# Reshaping a nanobody against NrdH-redoxin

Our target was NrdH-redoxin from Auritidibacter: MSTDDCAPDTPPPVLQVLVKSGCHLCEEAIATAEQIAEEFHVDCGVIDASLRPDLAERFVEEIPVLFVDGLQRDFWRIDTVRLRALLSARRPSSDRPSIEAE

Our starting binder was this nanobody: QVQLQESGGGLVQAGGSLRLSCAASGTTLRYNNVGWYRQAPGKEREFVAAISRRGRTEYADSVKGRFTISRDNAKNTVYLQMNSLKPEDTAVYYCAVSSWYRGDYNNPDYWGQGTQVTVSS

Here is the predicted structure of the unmutated complex.
Amino acid sequence: MSTDDCAPDTPPPVLQVLVKSGCHLCEEAIATAEQIAEEFHVDCGVIDASLRPDLAERFVEEIPVLFVDGLQRDFWRIDTVRLRALLSARRPSSDRPSIEAE
Amino acid sequence: QVQLQESGGGLVQAGGSLRLSCAASGTTLRYNNVGWYRQAPGKEREFVAAISRRGRTEYADSVKGRFTISRDNAKNTVYLQMNSLKPEDTAVYYCAVSSWYRGDYNNPDYWGQGTQVTVSS
């Protein structure tokens, strides 16, 4: 299987961006997150809110939302200085929390 | 509501070609991983091909070199071009969509209704 394979025992990506259809800021957020993920050699995933109605409901006013290690760290337009700082201080962990609706 | 509609199936002679389409509503396929799967009578559903959000493709060994998956983001549609068809390709073909990382190829989030492909000798 390729490196894109996400078997059940594979940890979630370090960066995740929650997006929706018709969202003009979402393309920029994805591009920024992907660029910085590549810089720091971490994975970046995109979560389509239409496939996660629980997240769509919870974050309706904040899409696109950036998650780092499963925690909301930014929304709308990503602050690249802050994201790089977060990633520079990060210590890898297999215990990353999943993004869940409450 | 997410809906996936397959089309393009039918009856074809061995050696022939078909192009399947999967049109989506309620979701943007460009953000997602999309796969094709097939199920012959009495068999388990099996993976055929996938295209990732970023455009990377994967194929089952049994179809590699004969099938090509592609995506048209403007039409919100994914295609499966099937060339050099064999009787063993006879199955119902389904498209399916998964979230942010390919997810588990065996557990997509949403499935289409399926389209029948029959390859005669």
């Amino acid at each position: 299987m390729s490196t894109d394979d996400c078997a059940p025992d594979t940890p979630p990506p370090v960066l995740q961006v929650l997006v929706k259809s018709g969202c003009h800021l979402c393309e920029e957020a994805i591009a920024t997150a992907e660029q910085i993920a590549e810089e720091f050699h971490v994975d970046c995933g995109v979560i389509d809110a239409s496939l996660r109605p629980d997240l769509a409901e919870r974050f309706v006013e904040e899409i696109p939302v950036l998650f780092v290690d499963g925690l909301q760290r930014d929304f709308w337009r990503i602050d690249t200085v802050r994201l790089r700082a977060l990633l520079s201080a990060r210590r890898p962990s297999s215990d990353r929390p999943s993004i869940e609706a409450e | 509501q997410v809906q996936l509609q397959e089309s393009g199936g039918g009856l074809v002679q061995a050696g022939g070609s078909l192009r399947l389409s999967c049109a989506a509503s309620g979701t943007t396929l460009r953000y997602n991983n999309v796969g094709w799967y097939r199920q012959a009578p009495g068999k388990e559903r099996e993976f055929v091909a996938a295209i990732s959000r970023r455009g990377r493709t994967e194929y089952a060994d049994s179809v590699k070199g004969r099938f090509t998956i592609s995506r048209d983001n403007a039409k919100n549609t994914v295609y499966l071009q099937m060339n050099s068809l064999k009787p063993e390709d006879t199955a119902v073909y389904y498209c399916a969509v998964s979230s942010w990382y390919r997810g588990d190829y065996n557990n997509p989030d949403y499935w289409g209704q399926g389209t029948q492909v029959t390859v005669s000798s």

In the starting model, the binder's CDR1 lay across the target's strand residues V19, V46 and D48. Binder R30 and R53 formed salt bridges with the target's helical E27 and E34, while binder V2, V97 and Y110 gathered around target L51.

Every structure here was computed, so read each effect on binding as a prediction, not a measurement. Numbering runs sequentially along each chain, without an antibody scheme. Substitutions were all in the binder, and each mutant was compared with the best so far, the working design.

## 1. Positions 28 and 105

We began with T to I at position 28 in CDR1 and Y to D at position 105 in CDR3. The threonine had hydrogen-bonded to target S21, and the tyrosine had rested against target M1. This mutant came out far behind in the prediction, with no reliable pose. Losing the threonine hydroxyl may have mattered, but either substitution could have been responsible.

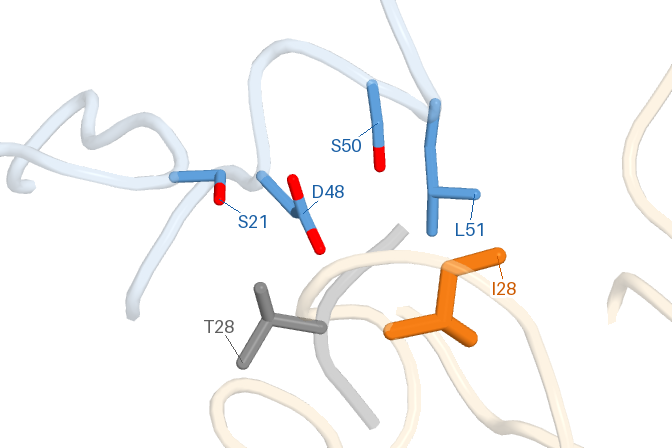
T to I at position 28 near target S21 and D48, with the old side chain gray, the new one orange and target residues blue. Here and below, any dashes link polar atoms that lie close in one sampled model; the discussion ignores those that don't recur across predictions.

## 2. Position 54

Next came R to K at position 54 in CDR2, where arginine only grazed target E34. Predicted binding was essentially unchanged, and the starting design stayed. Lysine brushed target E34 and C44, while binder N33 gained contact with target C6. Keeping the charge at a marginal contact apparently altered little.

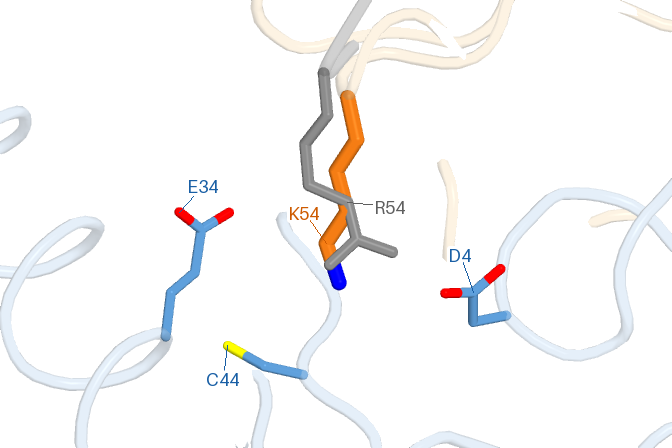
R to K at position 54, with target D4, E34 and C44.

## 3. Positions 27 and 56

This mutant combined T to V at position 27 with R to K at position 56. The threonine had hydrogen-bonded to target D48 and S50, whereas the arginine had no lasting contact. The modelled interaction got weaker. Valine leaned on target L51, and lysine skimmed target S2. Valine has threonine's shape without its hydroxyl, so the missing hydrogen bonds were the likelier cause.

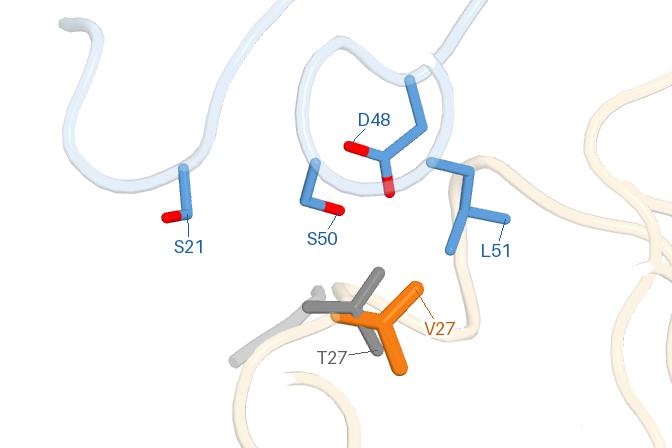
T to V at position 27, with target D48, S50 and L51.

## 4. Position 32

Now consider N to F at position 32. This CDR1 asparagine had hydrogen-bonded to target D48 and packed against it and target L51. The substitution was predicted to diminish binding sharply, and no dependable pose emerged. A bulky ring with no hydrogen-bond donor was probably a poor neighbor for that carboxylate.

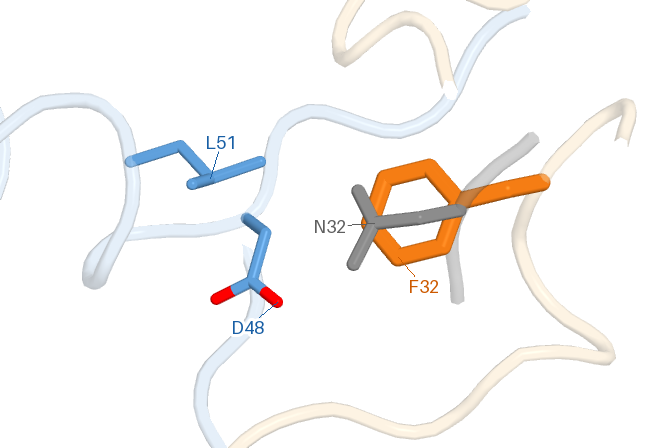
N to F at position 32, with target D48 and L51.

## 5. Positions 31 and 103

Here we had Y to G at position 31 and G to E at position 103. The tyrosine had covered target V19, I30, V46 and D48 and hydrogen-bonded to target E27, while the glycine just reached target C6. The pair fell far behind in the prediction and could not be placed confidently. Removing the ring plausibly left a hydrophobic patch uncovered.

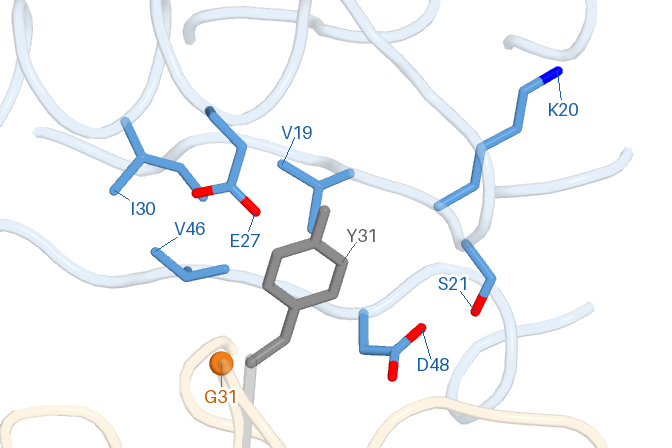
Y to G at position 31, laid onto the earlier pose, with target V19, E27, I30 and V46.

## 6. Positions 97 and 104

Within CDR3 came V to Y at position 97 and D to T at position 104. The valine had sat against target L51, and the aspartate had brushed target C6 and P8. The modelled interaction weakened, and the pose was uncertain. Tyrosine may have crowded the leucine, although its effect was not isolated.

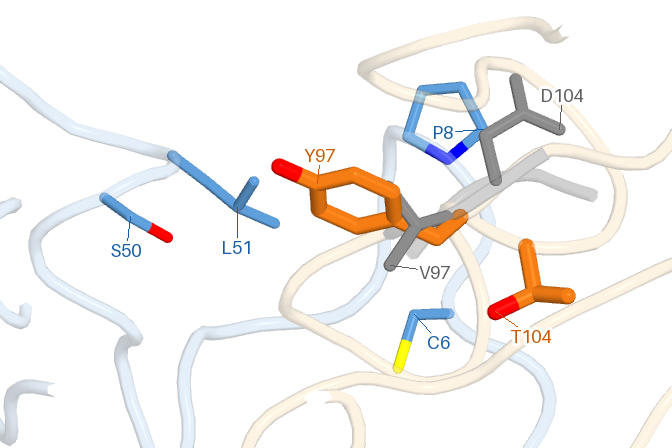
V to Y at position 97 and D to T at position 104, laid onto the earlier pose, with target C6, P8 and L51.

## 7. Positions 31 and 103

The next mutant paired Y to A at position 31 with G to E at position 103, again replacing the ring over target V19, I30 and V46 and the glycine near target C6. Predicted binding dropped steeply, with no trustworthy pose. A methyl group could hardly replace the ring, but mutants 5 and 7 shared the glutamate, which may also have hurt.

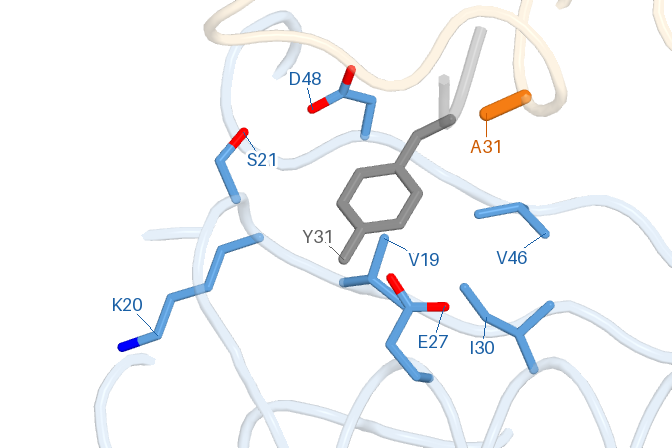
Y to A at position 31, with target V19, E27, I30 and V46.

## 8. Positions 31, 52, 100 and 102

These substitutions arrived together: Y to W at position 31, S to G at position 52, W to T at position 100 and R to N at position 102. Binder Y31 had covered the hydrophobic patch, while binder W100 had packed against target P13 and G45 and bonded backbone to backbone with target V46. The serine and arginine had no persistent contacts.

The mutant came out ahead in the prediction and became the working design. In a shifted pose, the new tryptophan kept tyrosine's contacts, including the hydrogen bond to target E27, and added target K20 and S21. Threonine hydrogen-bonded to the target's V46 backbone, glycine grazed target T3, and asparagine brushed target R52 and E100. The broader ring may have helped, though no substitution could claim the credit alone.

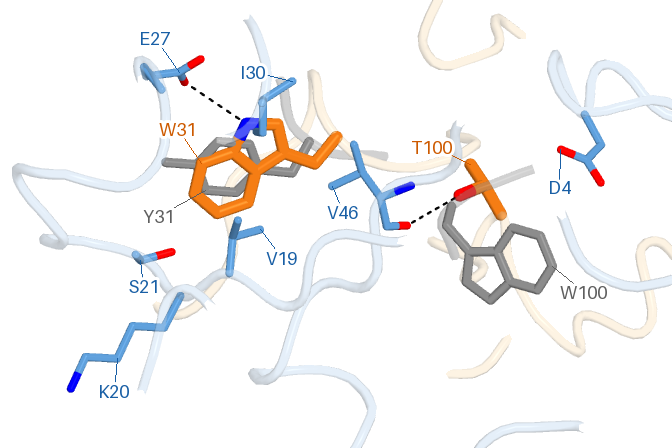
Y to W at position 31 and W to T at position 100, with target V19, K20, S21, E27, I30 and V46.

## 9. Positions 58, 97, 105 and 110

We then saw E to D at position 58, V to F at position 97, Y to L at position 105 and Y to N at position 110. The glutamate had contacted target M1 and hydrogen-bonded to the target's S2 backbone. Binder Y105 had touched target P8, and binder V97 and Y110 had flanked target L51. The modelled interaction became much weaker, without a convincing pose. Disturbing two of the leucine's partners was one possible cause.

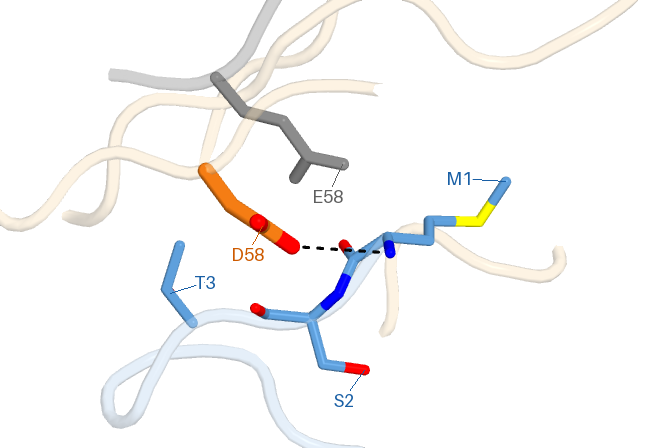
E to D at position 58, with target M1, S2 and T3.

## 10. Positions 101 and 105

This mutant carried Y to L at position 101 and Y to N at position 105. The first tyrosine had packed against target I47 and I99, hydrogen-bonding to the latter's backbone; the second had touched target P8.

Together they were predicted to boost binding, and both were carried forward. Leucine lay against target I47 and E100, and its backbone hydrogen-bonded to target R52. Asparagine met target M1, and binder R56 gained target D4. The compact leucine perhaps fitted better beside the isoleucine, but it was never tested alone.

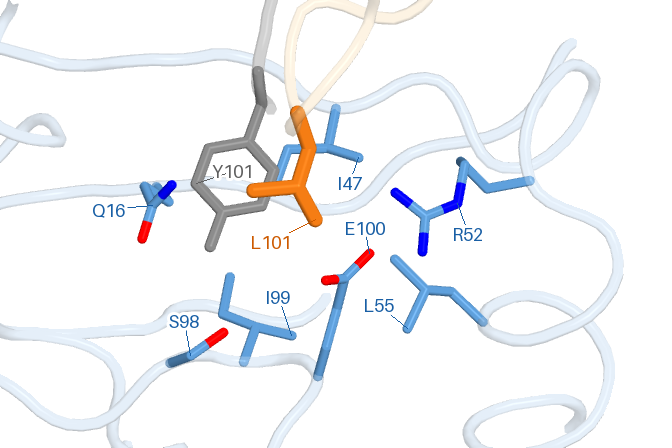
Y to L at position 101, with target I47, R52, I99 and E100.

## 11. Positions 32, 100, 102 and 105

Next were N to H at position 32, T to Y at position 100, N to K at position 102 and N to M at position 105. In that order, the old residues had hydrogen-bonded to target D48, the target's V46 backbone and target E100, and touched target M1.

The prediction put this mutant far behind, and the pose moved. Histidine preserved the D48 bond, but tyrosine traded the V46 bond for packing on target P13 and G45. Lysine and methionine found no steady partners. Binder R54 gained a salt bridge with target E38, apparently too little to offset binder T28 losing its hydrogen bonds to target S21 and D48.

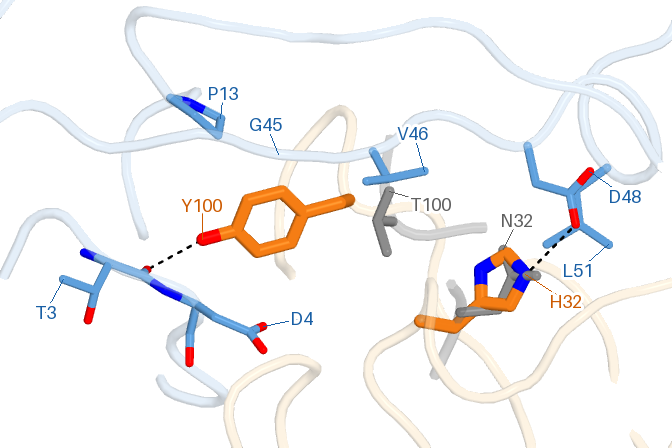
T to Y at position 100 and N to H at position 32, with target P13, G45, V46, D48 and L51.

## 12. Positions 51 and 105

Here came I to D at position 51 and N to D at position 105, replacing residues that had grazed target T3 and rested on target M1, respectively. Modelled binding weakened greatly as the pose shifted. Binder D51 made no stable contact, and binder D105 just reached target C6. Despite gains elsewhere, binder T28 lost its backbone bond to target S21, and binder S99 left target L51. Added negative charge may have suited this acidic target poorly, and position 51 usually faces a nanobody's core.

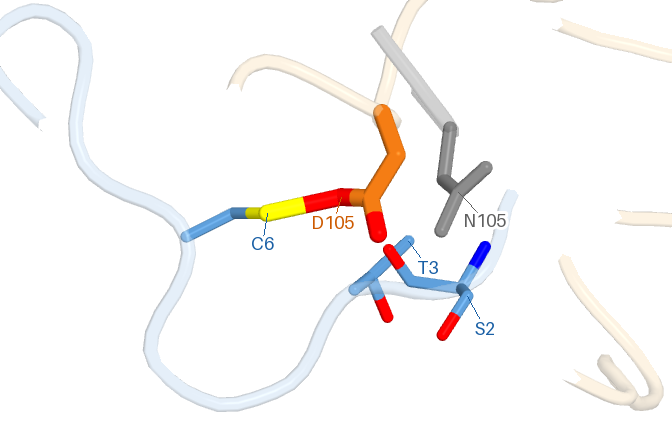
N to D at position 105, with the old binder laid onto the new pose, beside target S2, T3 and C6.

## 13. Positions 31, 50, 58 and 110

This set comprised W to Y at position 31, A to H at position 50, E to L at position 58 and Y to W at position 110. The old residues had respectively covered the hydrophobic patch, skimmed target T3, contacted target M1 and S2, and packed against target L51. The mutant was predicted to diminish binding greatly, and its placement was unreliable. Tyrosine at 31 had supported a pose earlier, so the other substitutions probably contributed.

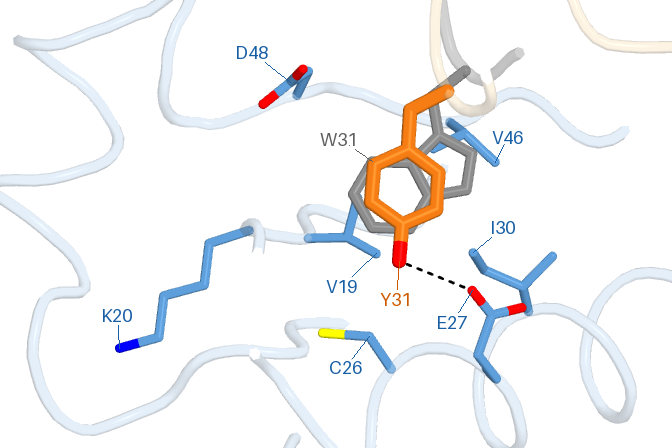
W to Y at position 31, with target V19, K20, E27, I30 and V46.

## 14. Positions 27, 32, 51 and 103

Then came T to S at position 27, N to T at position 32, I to V at position 51 and G to S at position 103. The first two residues had hydrogen-bonded to target D48, and the others had lightly touched target T3 and C6. Predicted binding fell a long way, with no clear pose. Both new CDR1 residues could still donate hydrogen bonds, so exact geometry may have mattered.

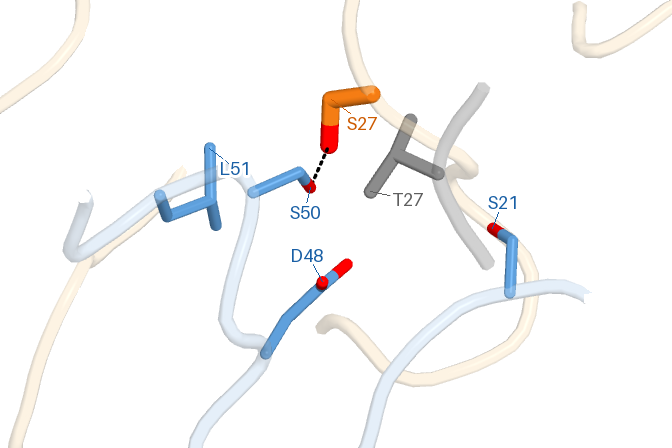
T to S at position 27, with target D48, S50 and L51.

## 15. Position 27

T to L at position 27 replaced a threonine that had hydrogen-bonded to target D48. The modelled interaction got much weaker. Leucine merely brushed target S21, D48 and S50. Binder V2 and S99 lost target L51, and binder T28 lost its backbone bond to target S21. Extra bulk without a hydroxyl seemingly unsettled the neighboring contacts too.

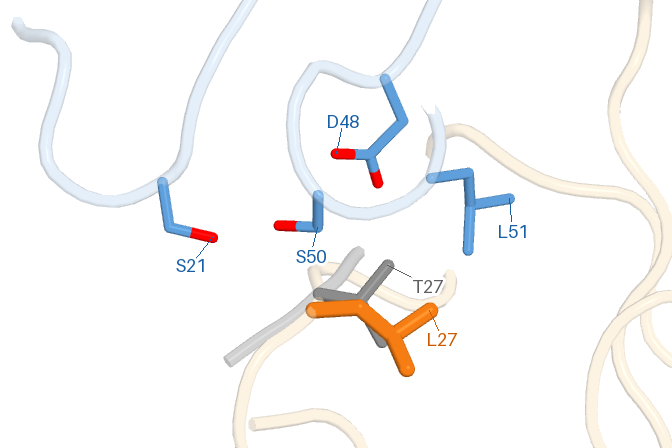
T to L at position 27, with target S21, D48, S50 and L51.

## 16. Positions 26 and 97

This mutant joined G to A at position 26 with V to F at position 97. The glycine backbone had hydrogen-bonded to target S50, and the valine had packed against target L51. It came out far behind in the prediction, its pose unresolved. Every mutant with an aromatic at 97 had fared poorly, suggesting crowding, though alanine could also have strained the CDR1 backbone.

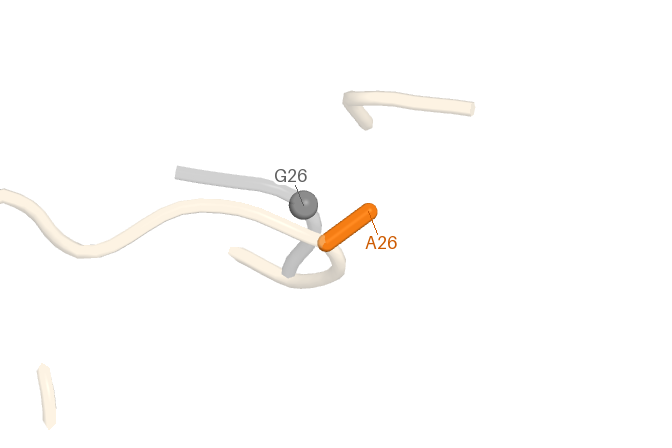
G to A at position 26, laid onto the earlier pose, with no target residue near enough to draw.

## 17. Position 54

R to K at position 54 returned in a different background, where arginine packed against target D4 and hydrogen-bonded to the target's C44 backbone. This time the modelled interaction got stronger, and lysine was kept. Yet it only grazed target C44. Binder G26 and T28 lost backbone bonds to target S50 and D48, respectively, and binder R56 left target D4. These contacts did not explain the gain.

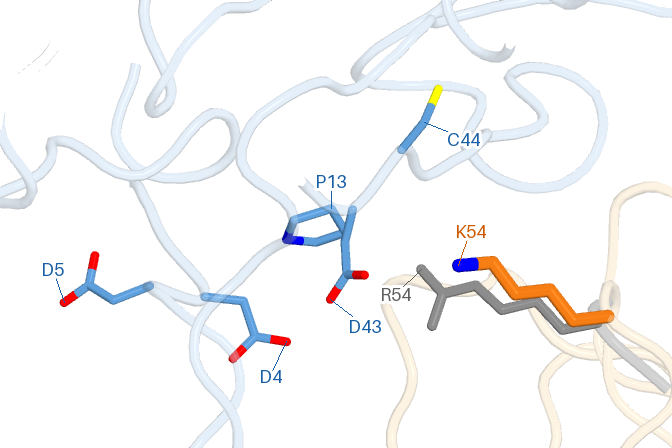
R to K at position 54, with target D4, D43 and C44.

## What the predictions favored

The best design combined mutants 8, 10 and 17: QVQLQESGGGLVQAGGSLRLSCAASGTTLRWNNVGWYRQAPGKEREFVAAIGRKGRTEYADSVKGRFTISRDNAKNTVYLQMNSLKPEDTAVYYCAVSSTLNGDNNNPDYWGQGTQVTVSS

It came out far ahead of the start in the prediction, with a confidently modelled interface.

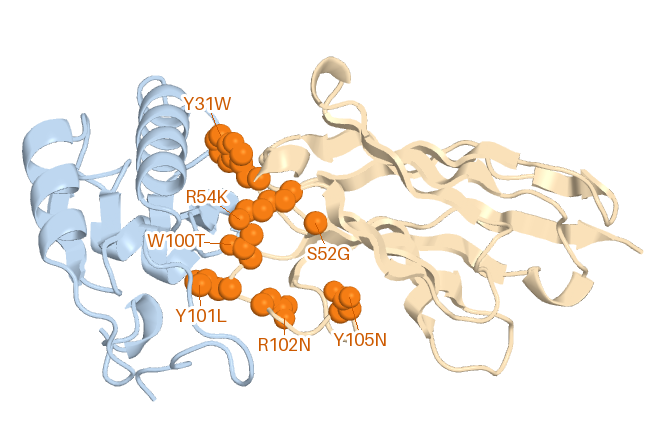
The final complex, with the target pale blue, the binder pale orange and side chains differing from the start as orange spheres.

So what did this target want? The predictions favored a large aromatic at binder position 31, with tryptophan covering target V19, I30 and V46 and hydrogen-bonding to target E27. Around it they favored small polar residues: binder T27 and N32 for target D48, and binder T28 for target S21. Binder R30 and R53 supplied positive charges for target E27 and E34, although neither was varied.

Binder V2, V97, S99 and Y110 surrounded target L51, while binder T100 bonded to the target's V46 backbone and binder L101 packed against target I47. Lysine at binder position 54 helped only in the later background.

The clearest things to avoid were bulky nonpolar side chains at binder positions 27 and 32. More tentatively, since these came with other substitutions, the predictions disfavored tiny residues at 31, aromatics at 97 and new acidic residues at 51, 103 or 105.